# Shaping a nanobody interface on an antibiotic biosynthesis monooxygenase

The target is a protein from *Epibacterium ulvae* annotated as an antibiotic biosynthesis monooxygenase. The site is a mostly helical surface with many alanines, other nonpolar side chains and some polar threonines and glutamines. The binder is a 120-residue nanobody with three variable loops, CDR1 to CDR3, on a supporting framework.

Target sequence: MTSAPDIRIFLTGYIDIPETLYATVMAALPTHVALTRAERGCLTFEVSEDNAVSGRLRVFEIFKDQTAFDAHQLRTQQSQWYQITREIPRHFQTAVGHPPETR

Starting nanobody: QVQLQESGGGLVQAGGSLRLSCAASGRLFDILSMAWFRQTPGKEREFVAAISWDDGITLYADSVKGRLTISRGNAKNTVSLQMNVLKPDDTAVYYCAALVFPDGELKLYWGQGTQVTVSS

Residues are numbered sequentially along each chain, not by an antibody scheme. All structures and binding effects here are computed, and none comes from experiment.

## 1. Ser52 to Asp and Leu106 to Pro

Binding is predicted to improve when the binder takes Ser52 to Asp in CDR2 and Leu106 to Pro in CDR3. Ser52 lies against the target's Pro30 and Thr31. Aspartate keeps those contacts, reaches Ala34 and adds a hydrogen bond to Thr31, whose hydroxyl is a natural partner for a carboxylate. Pro106 rests on the target's Ile84, as leucine did.

Elsewhere, binder Leu32 gains contact with Thr31 and binder Phe101 with Ile84, while binder Asp55 draws back from Ala34. The new hydrogen bond is a plausible contributor, but the mutations arrive together and neither can take sole credit. Both are carried forward.

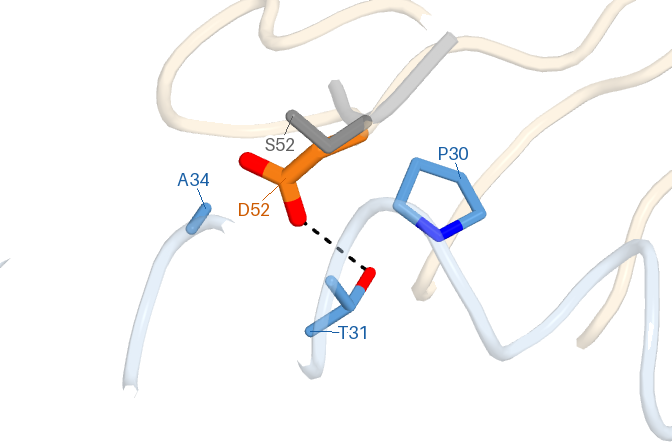
Ser52 to Asp beside target Pro30, Thr31 and Ala34, with the old side chain gray, the new one orange and the target's residues blue. Each close-up shows one of several predicted models, with close polar atoms joined by dashes; only those that persist from model to model count as bonds in the text.

## 2. Asp55 to Ser

For Asp55 to Ser in CDR2, the prediction in short is better binding. Both side chains only graze the target's Ala34, although binder Leu59 now also leans on target Pro30. The contacts at position 55 do not explain the gain. One possibility is that removing a negative charge near binder Asp52 helps the loop settle. Ser55 joins the best design so far.

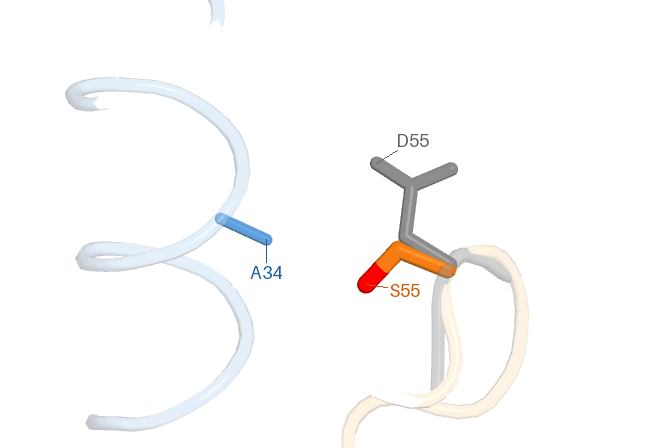
Asp55 to Ser near target Ala34.

## 3. Glu105 to Thr

If the binder takes on Glu105 to Thr, its engagement with the target is expected to be preserved. This CDR3 glutamate just brushes the target's Gln83, and the shorter threonine makes no lasting contact. Framework Phe37 also loses touch with target Met26. Neither contact appears essential, and with no gain the mutation is set aside.

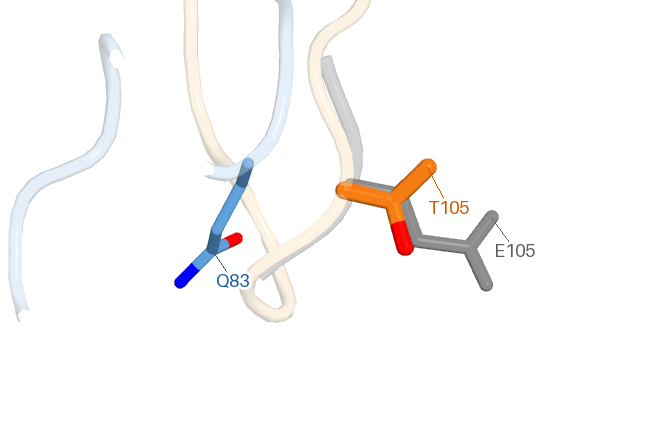
Glu105 to Thr near target Gln83.

## 4. Pro102 to Gln and Gly104 to Asp

Versus the best design so far, a candidate with Pro102 to Gln and Gly104 to Asp is predicted to bind about equally well. Both positions lie in CDR3, and neither residue at 102 holds a contact with the target. The backbone of Gly104 forms a hydrogen bond to target Gln83, whereas aspartate only skims that residue. Binder Phe37 again leaves Met26. The hydrogen bond seems dispensable, perhaps because water can replace it. Neither mutation is kept.

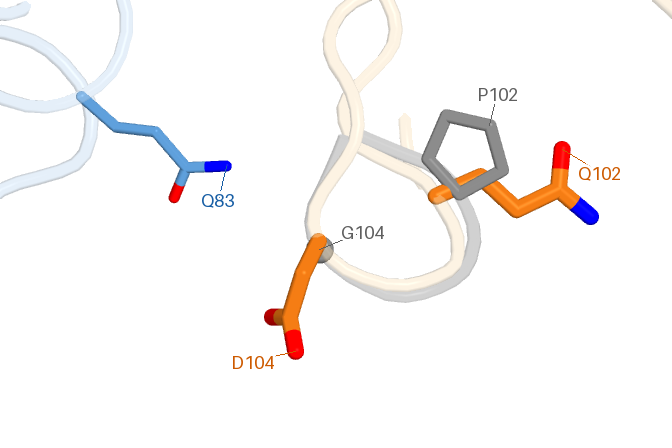
Gly104 to Asp and Pro102 to Gln, with target Gln83.

## 5. Thr58 to Ala

For Thr58 to Ala, the computed verdict is essentially unchanged binding. Although it belongs to CDR2, neither side chain makes sustained contact with the target, so removing the hydroxyl and methyl groups presumably costs the interface little. Thr58 stays.

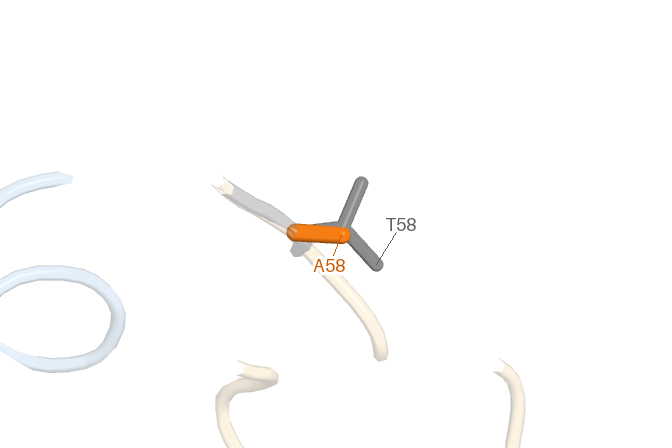
Thr58 to Ala, with no target residue close enough to be drawn.

## 6. Phe101 to Tyr and Glu105 to Asp

The candidate with Phe101 to Tyr and Glu105 to Asp should, by prediction, bind about as well as the best design so far. In CDR3, Phe101 lies across the target's Gln80, Gln83 and Ile84. Tyrosine keeps Gln80 and forms a hydrogen bond to Gln83, but gives up Ile84. Asp105 grazes Gln83 much as glutamate does.

The binder also loses the packing of Leu32 on Thr31 and of Phe37 on Met26. The polar gain may simply offset the lost packing. The pair is not adopted.

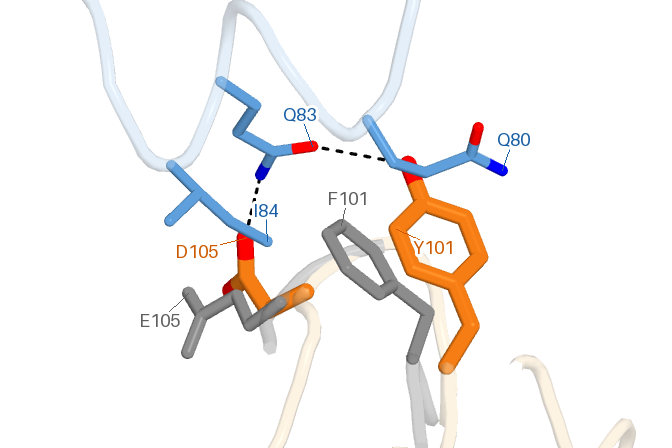
Phe101 to Tyr and Glu105 to Asp beside target Gln80, Gln83 and Ile84.

## 7. Phe101 to Leu

Binding under Phe101 to Leu is predicted to be roughly preserved. The smaller side chain retains only target Gln80, and the same Leu32 and Phe37 packing disappears as in the previous candidate. An aromatic ring therefore seems optional here, despite the surface it covers. With no advantage to leucine, Phe101 remains.

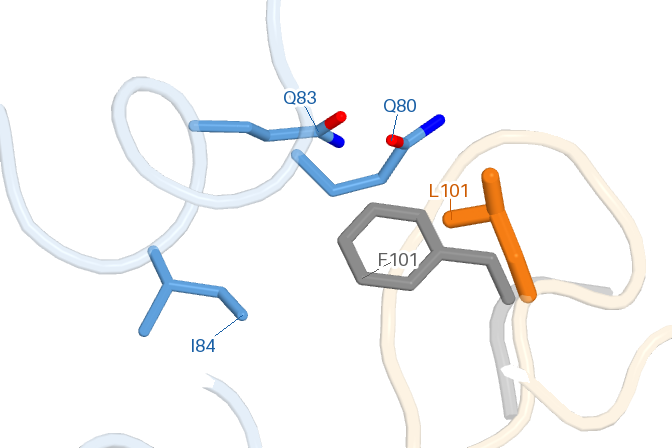
Phe101 to Leu beside target Gln80, Gln83 and Ile84.

## 8. Ser33 to Arg

In brief, Ser33 to Arg is predicted to make binding far worse. This CDR1 serine forms a hydrogen bond to the backbone of target Ala27, which places it very close to the helix. The arginine candidate has no reliable bound arrangement, so its contacts cannot be read. A long, charged side chain probably does not fit where a small hydroxyl does. Ser33 is retained.

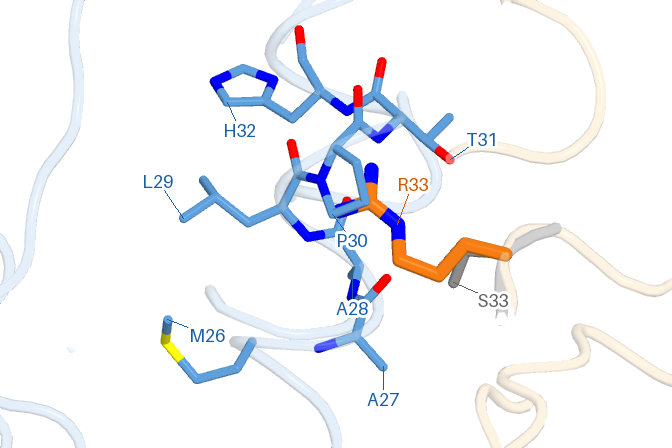
Ser33 to Arg laid onto the earlier design's pose, beside target residues Met26 through His32.

## 9. Pro102 to Gln and Lys107 to Gln

If the binder takes on Pro102 to Gln and Lys107 to Gln, its modelled engagement stays about the same. Neither CDR3 position has a persistent target contact before or after, which probably explains why losing a rigid ring and a positive charge matters so little. Both mutations are left behind.

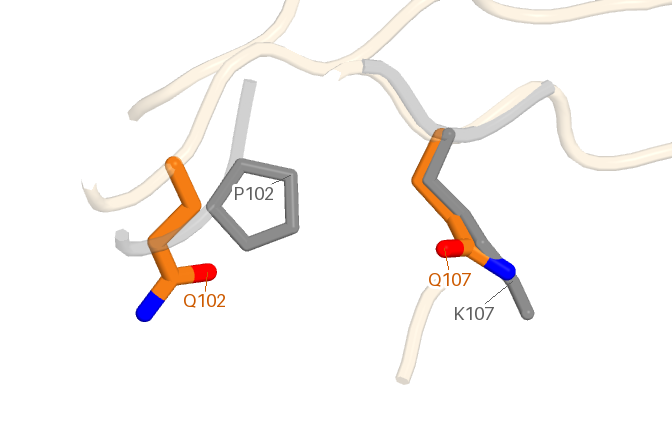
Pro102 to Gln and Lys107 to Gln, with no target residue within drawing range.

## 10. Ile51 to Ala and Gly104 to Asn

Compared with the best design so far, the candidate with Ile51 to Ala and Gly104 to Asn has similar predicted binding. In CDR2, isoleucine and alanine alike have only glancing contact with target Pro30. Asn104 gives up the backbone hydrogen bond to target Gln83, as Asp104 did, again suggesting that the interface can do without it. The design is unchanged.

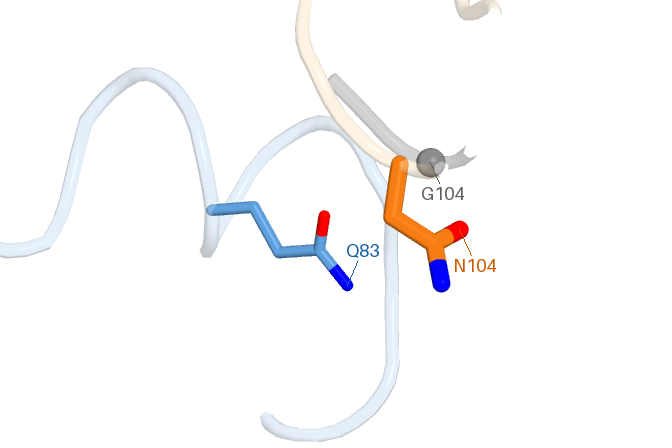
Gly104 to Asn near target Gln83.

## 11. Asp52 to Glu

For Asp52 to Glu, the prediction is that binding goes down. Glutamate still lies against the target's Pro30 and Thr31, but loses the contact with Ala34 and the hydrogen bond to Thr31. The backbone hydrogen bond from binder Leu32 to Thr31 goes too. Since the charge is the same, the extra methylene is the likely cause: it may misplace the carboxylate and disturb the neighbouring loop. Asp52 stays.

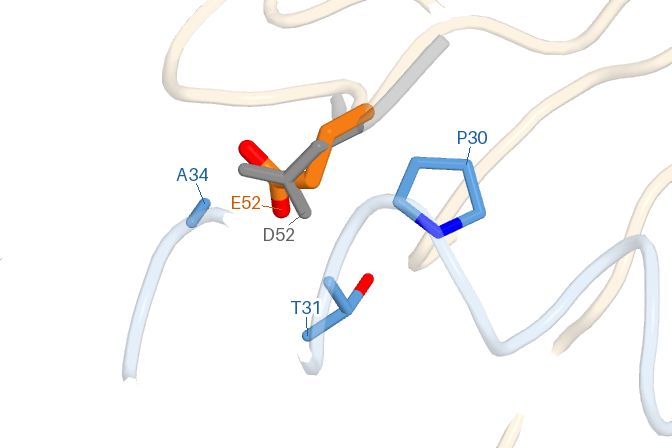
Asp52 to Glu beside target Pro30, Thr31 and Ala34.

## 12. Asp52 to Leu

The Asp52 to Leu candidate is expected to bind far less tightly than the best design so far. No dependable placement on the target emerges. Leucine branches like aspartate, but its bulkier, nonpolar tip cannot accept a hydrogen bond from target Thr31. Together with the serine and glutamate results, this suggests that the position needs both polarity and a short reach. The mutation is discarded.

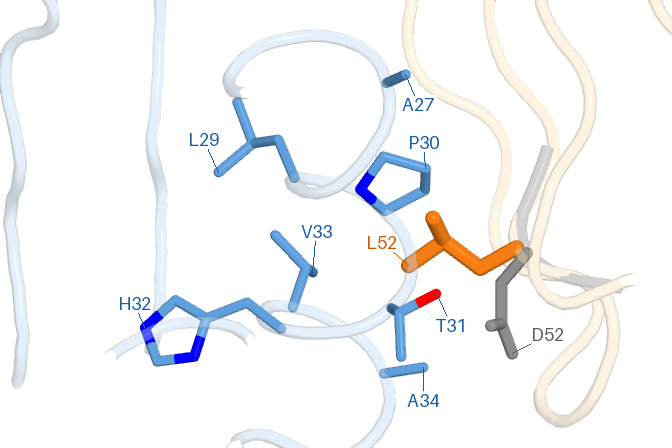
Asp52 to Leu laid onto the earlier design's pose, near target Pro30, Thr31 and Ala34.

## 13. Ser33 to Phe and Ala35 to Tyr

Binding under Ser33 to Phe and Ala35 to Tyr is predicted to be severely impaired. Both CDR1 residues sit by target Ala27, the serine bonded to its backbone and the alanine just within reach. With aromatic rings in their place, the complex cannot be modelled with confidence. Crowding is a reasonable inference, though the blame cannot be divided between them. Neither is kept.

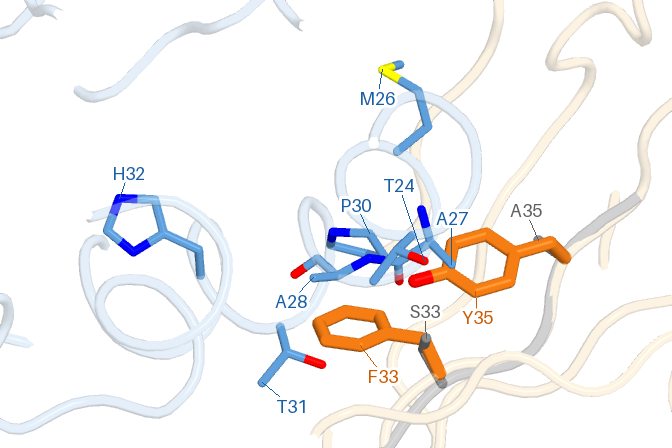
Ser33 to Phe and Ala35 to Tyr laid onto the earlier design's pose, near target Ala27, Ala28, Pro30 and Thr31.

## 14. Glu105 to Lys

For Glu105 to Lys, the short answer is little predicted change. Lysine loses the faint contact with target Gln83, and binder Phe37 parts from Met26. Tolerance of a full charge reversal suggests that this side chain mostly faces solvent. Glu105 remains.

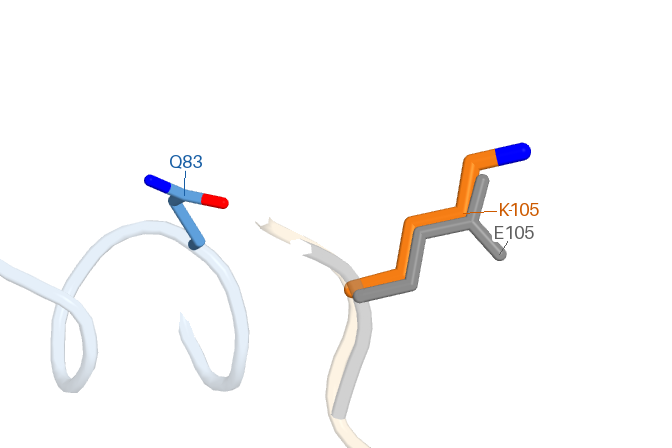
Glu105 to Lys near target Gln83.

## 15. Ser33 to Phe and Phe101 to Gln

If the binder takes on Ser33 to Phe and Phe101 to Gln, its engagement is expected to be greatly weakened. The mutations remove the hydroxyl bonded to target Ala27 and the ring covering Gln80, Gln83 and Ile84, and no trustworthy pose results. Position 33 is the stronger suspect, since every candidate enlarging it fares badly while position 101 accepts tyrosine or leucine. Glutamine is not tested alone, however, and may contribute. Both are dropped.

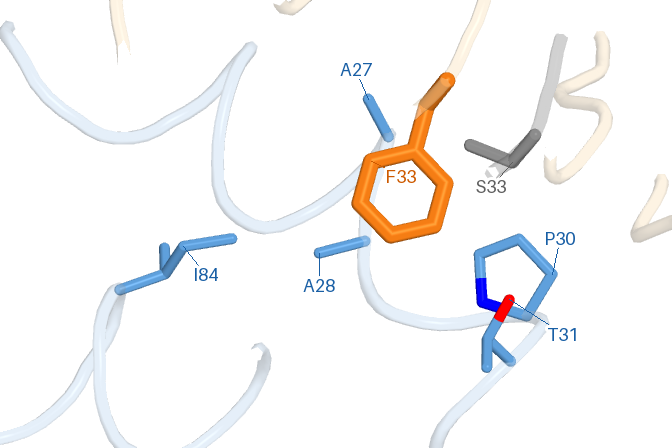
Ser33 to Phe near target Ala27, Ala28, Pro30, Thr31 and Ile84.

## 16. Leu32 to Gly

Versus the best design so far, Leu32 to Gly is predicted to bind about as well. This CDR1 leucine packs against the target's Thr31 and Gln80 and forms a backbone hydrogen bond to Thr31. Glycine loses the packing but keeps the bond, which needs no side chain. Elsewhere in the binder, Pro106 gains contact with Gln83, Phe101 loses it, and Phe37 leaves Met26. The backbone may matter more than the side chain here. Leu32 is retained.

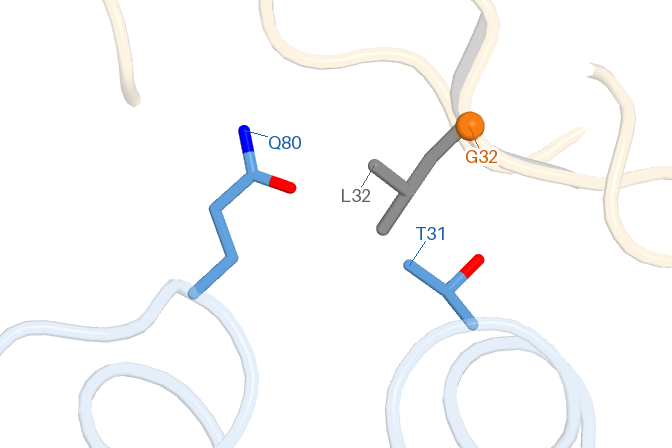
Leu32 to Gly beside target Thr31 and Gln80.

## 17. Leu99 to Ser and Glu105 to Ser

For Leu99 to Ser with Glu105 to Ser, computed binding is down. In CDR3, Leu99 covers the target's Ala27 and Ala28, while serine reaches only Ala27. Ser105 has no stable contact. Binder Ala35 closes on Ala27, and binder Leu32 loses its packing on Thr31. Because position 105 tolerates other changes, reduced nonpolar cover at 99 is the likelier cause, although no candidate isolates it. The pair is not carried forward.

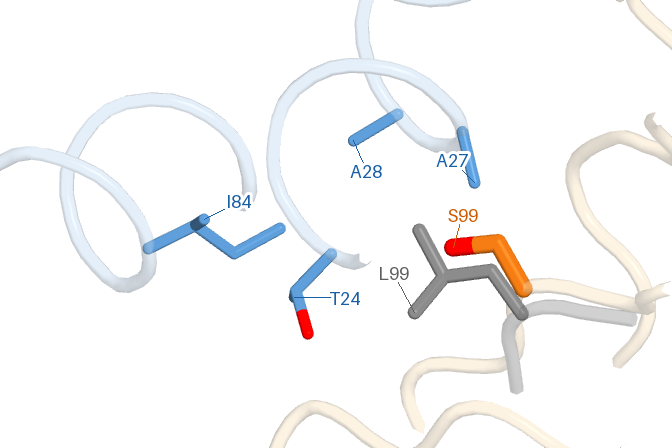
Leu99 to Ser near target Thr24, Ala27, Ala28 and Ile84.

## What this target wants from a binder

The best design overall is candidate 2, carrying Ser52 to Asp, Asp55 to Ser and Leu106 to Pro. It is predicted to bind better than the starting nanobody, with a confidently modelled interface.

Final nanobody: QVQLQESGGGLVQAGGSLRLSCAASGRLFDILSMAWFRQTPGKEREFVAAIDWDSGITLYADSVKGRLTISRGNAKNTVSLQMNVLKPDDTAVYYCAALVFPDGEPKLYWGQGTQVTVSS

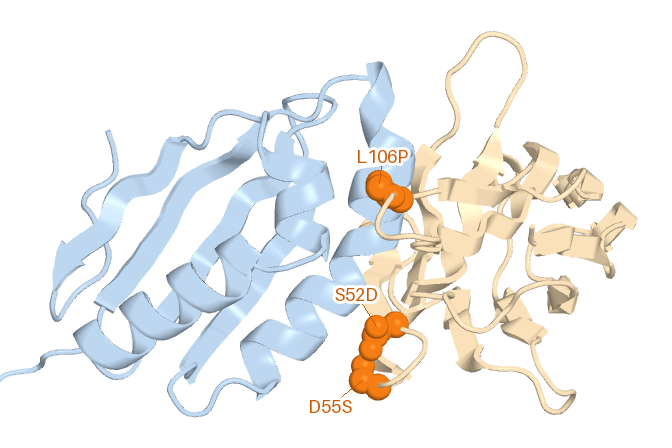
The final complex, with the target pale blue, the binder pale orange and the side chains that differ from the start as orange spheres.

The predictions favor short polar side chains against the target helix bearing Ala27 and Thr31. Binder Ser33 bonds to the Ala27 backbone, and binder Asp52 and the backbone of Leu32 bond to Thr31. Nearby, serine is preferred to aspartate at binder position 55.

Nonpolar contacts surround these bonds. Binder Leu99 covers Ala27 and Ala28 and probably needs its hydrophobic bulk. The models also place binder Phe37, Phe47, Leu108 and Trp110 over the patch formed by Tyr22, Ala23 and Met26, and binder Ala50, Ile57 and Leu59 along Leu29, Pro30 and Ala34, though none of these is varied. Toward Gln80, Gln83 and Ile84, where Phe101 and Pro106 rest, the interface is more forgiving. Binder positions 101, 102, 104, 105 and 107 accept several changes without predicted gain.

The predictions argue against bulky side chains at binder position 33, a longer or nonpolar replacement for Asp52 and, less certainly, a small polar residue in place of Leu99.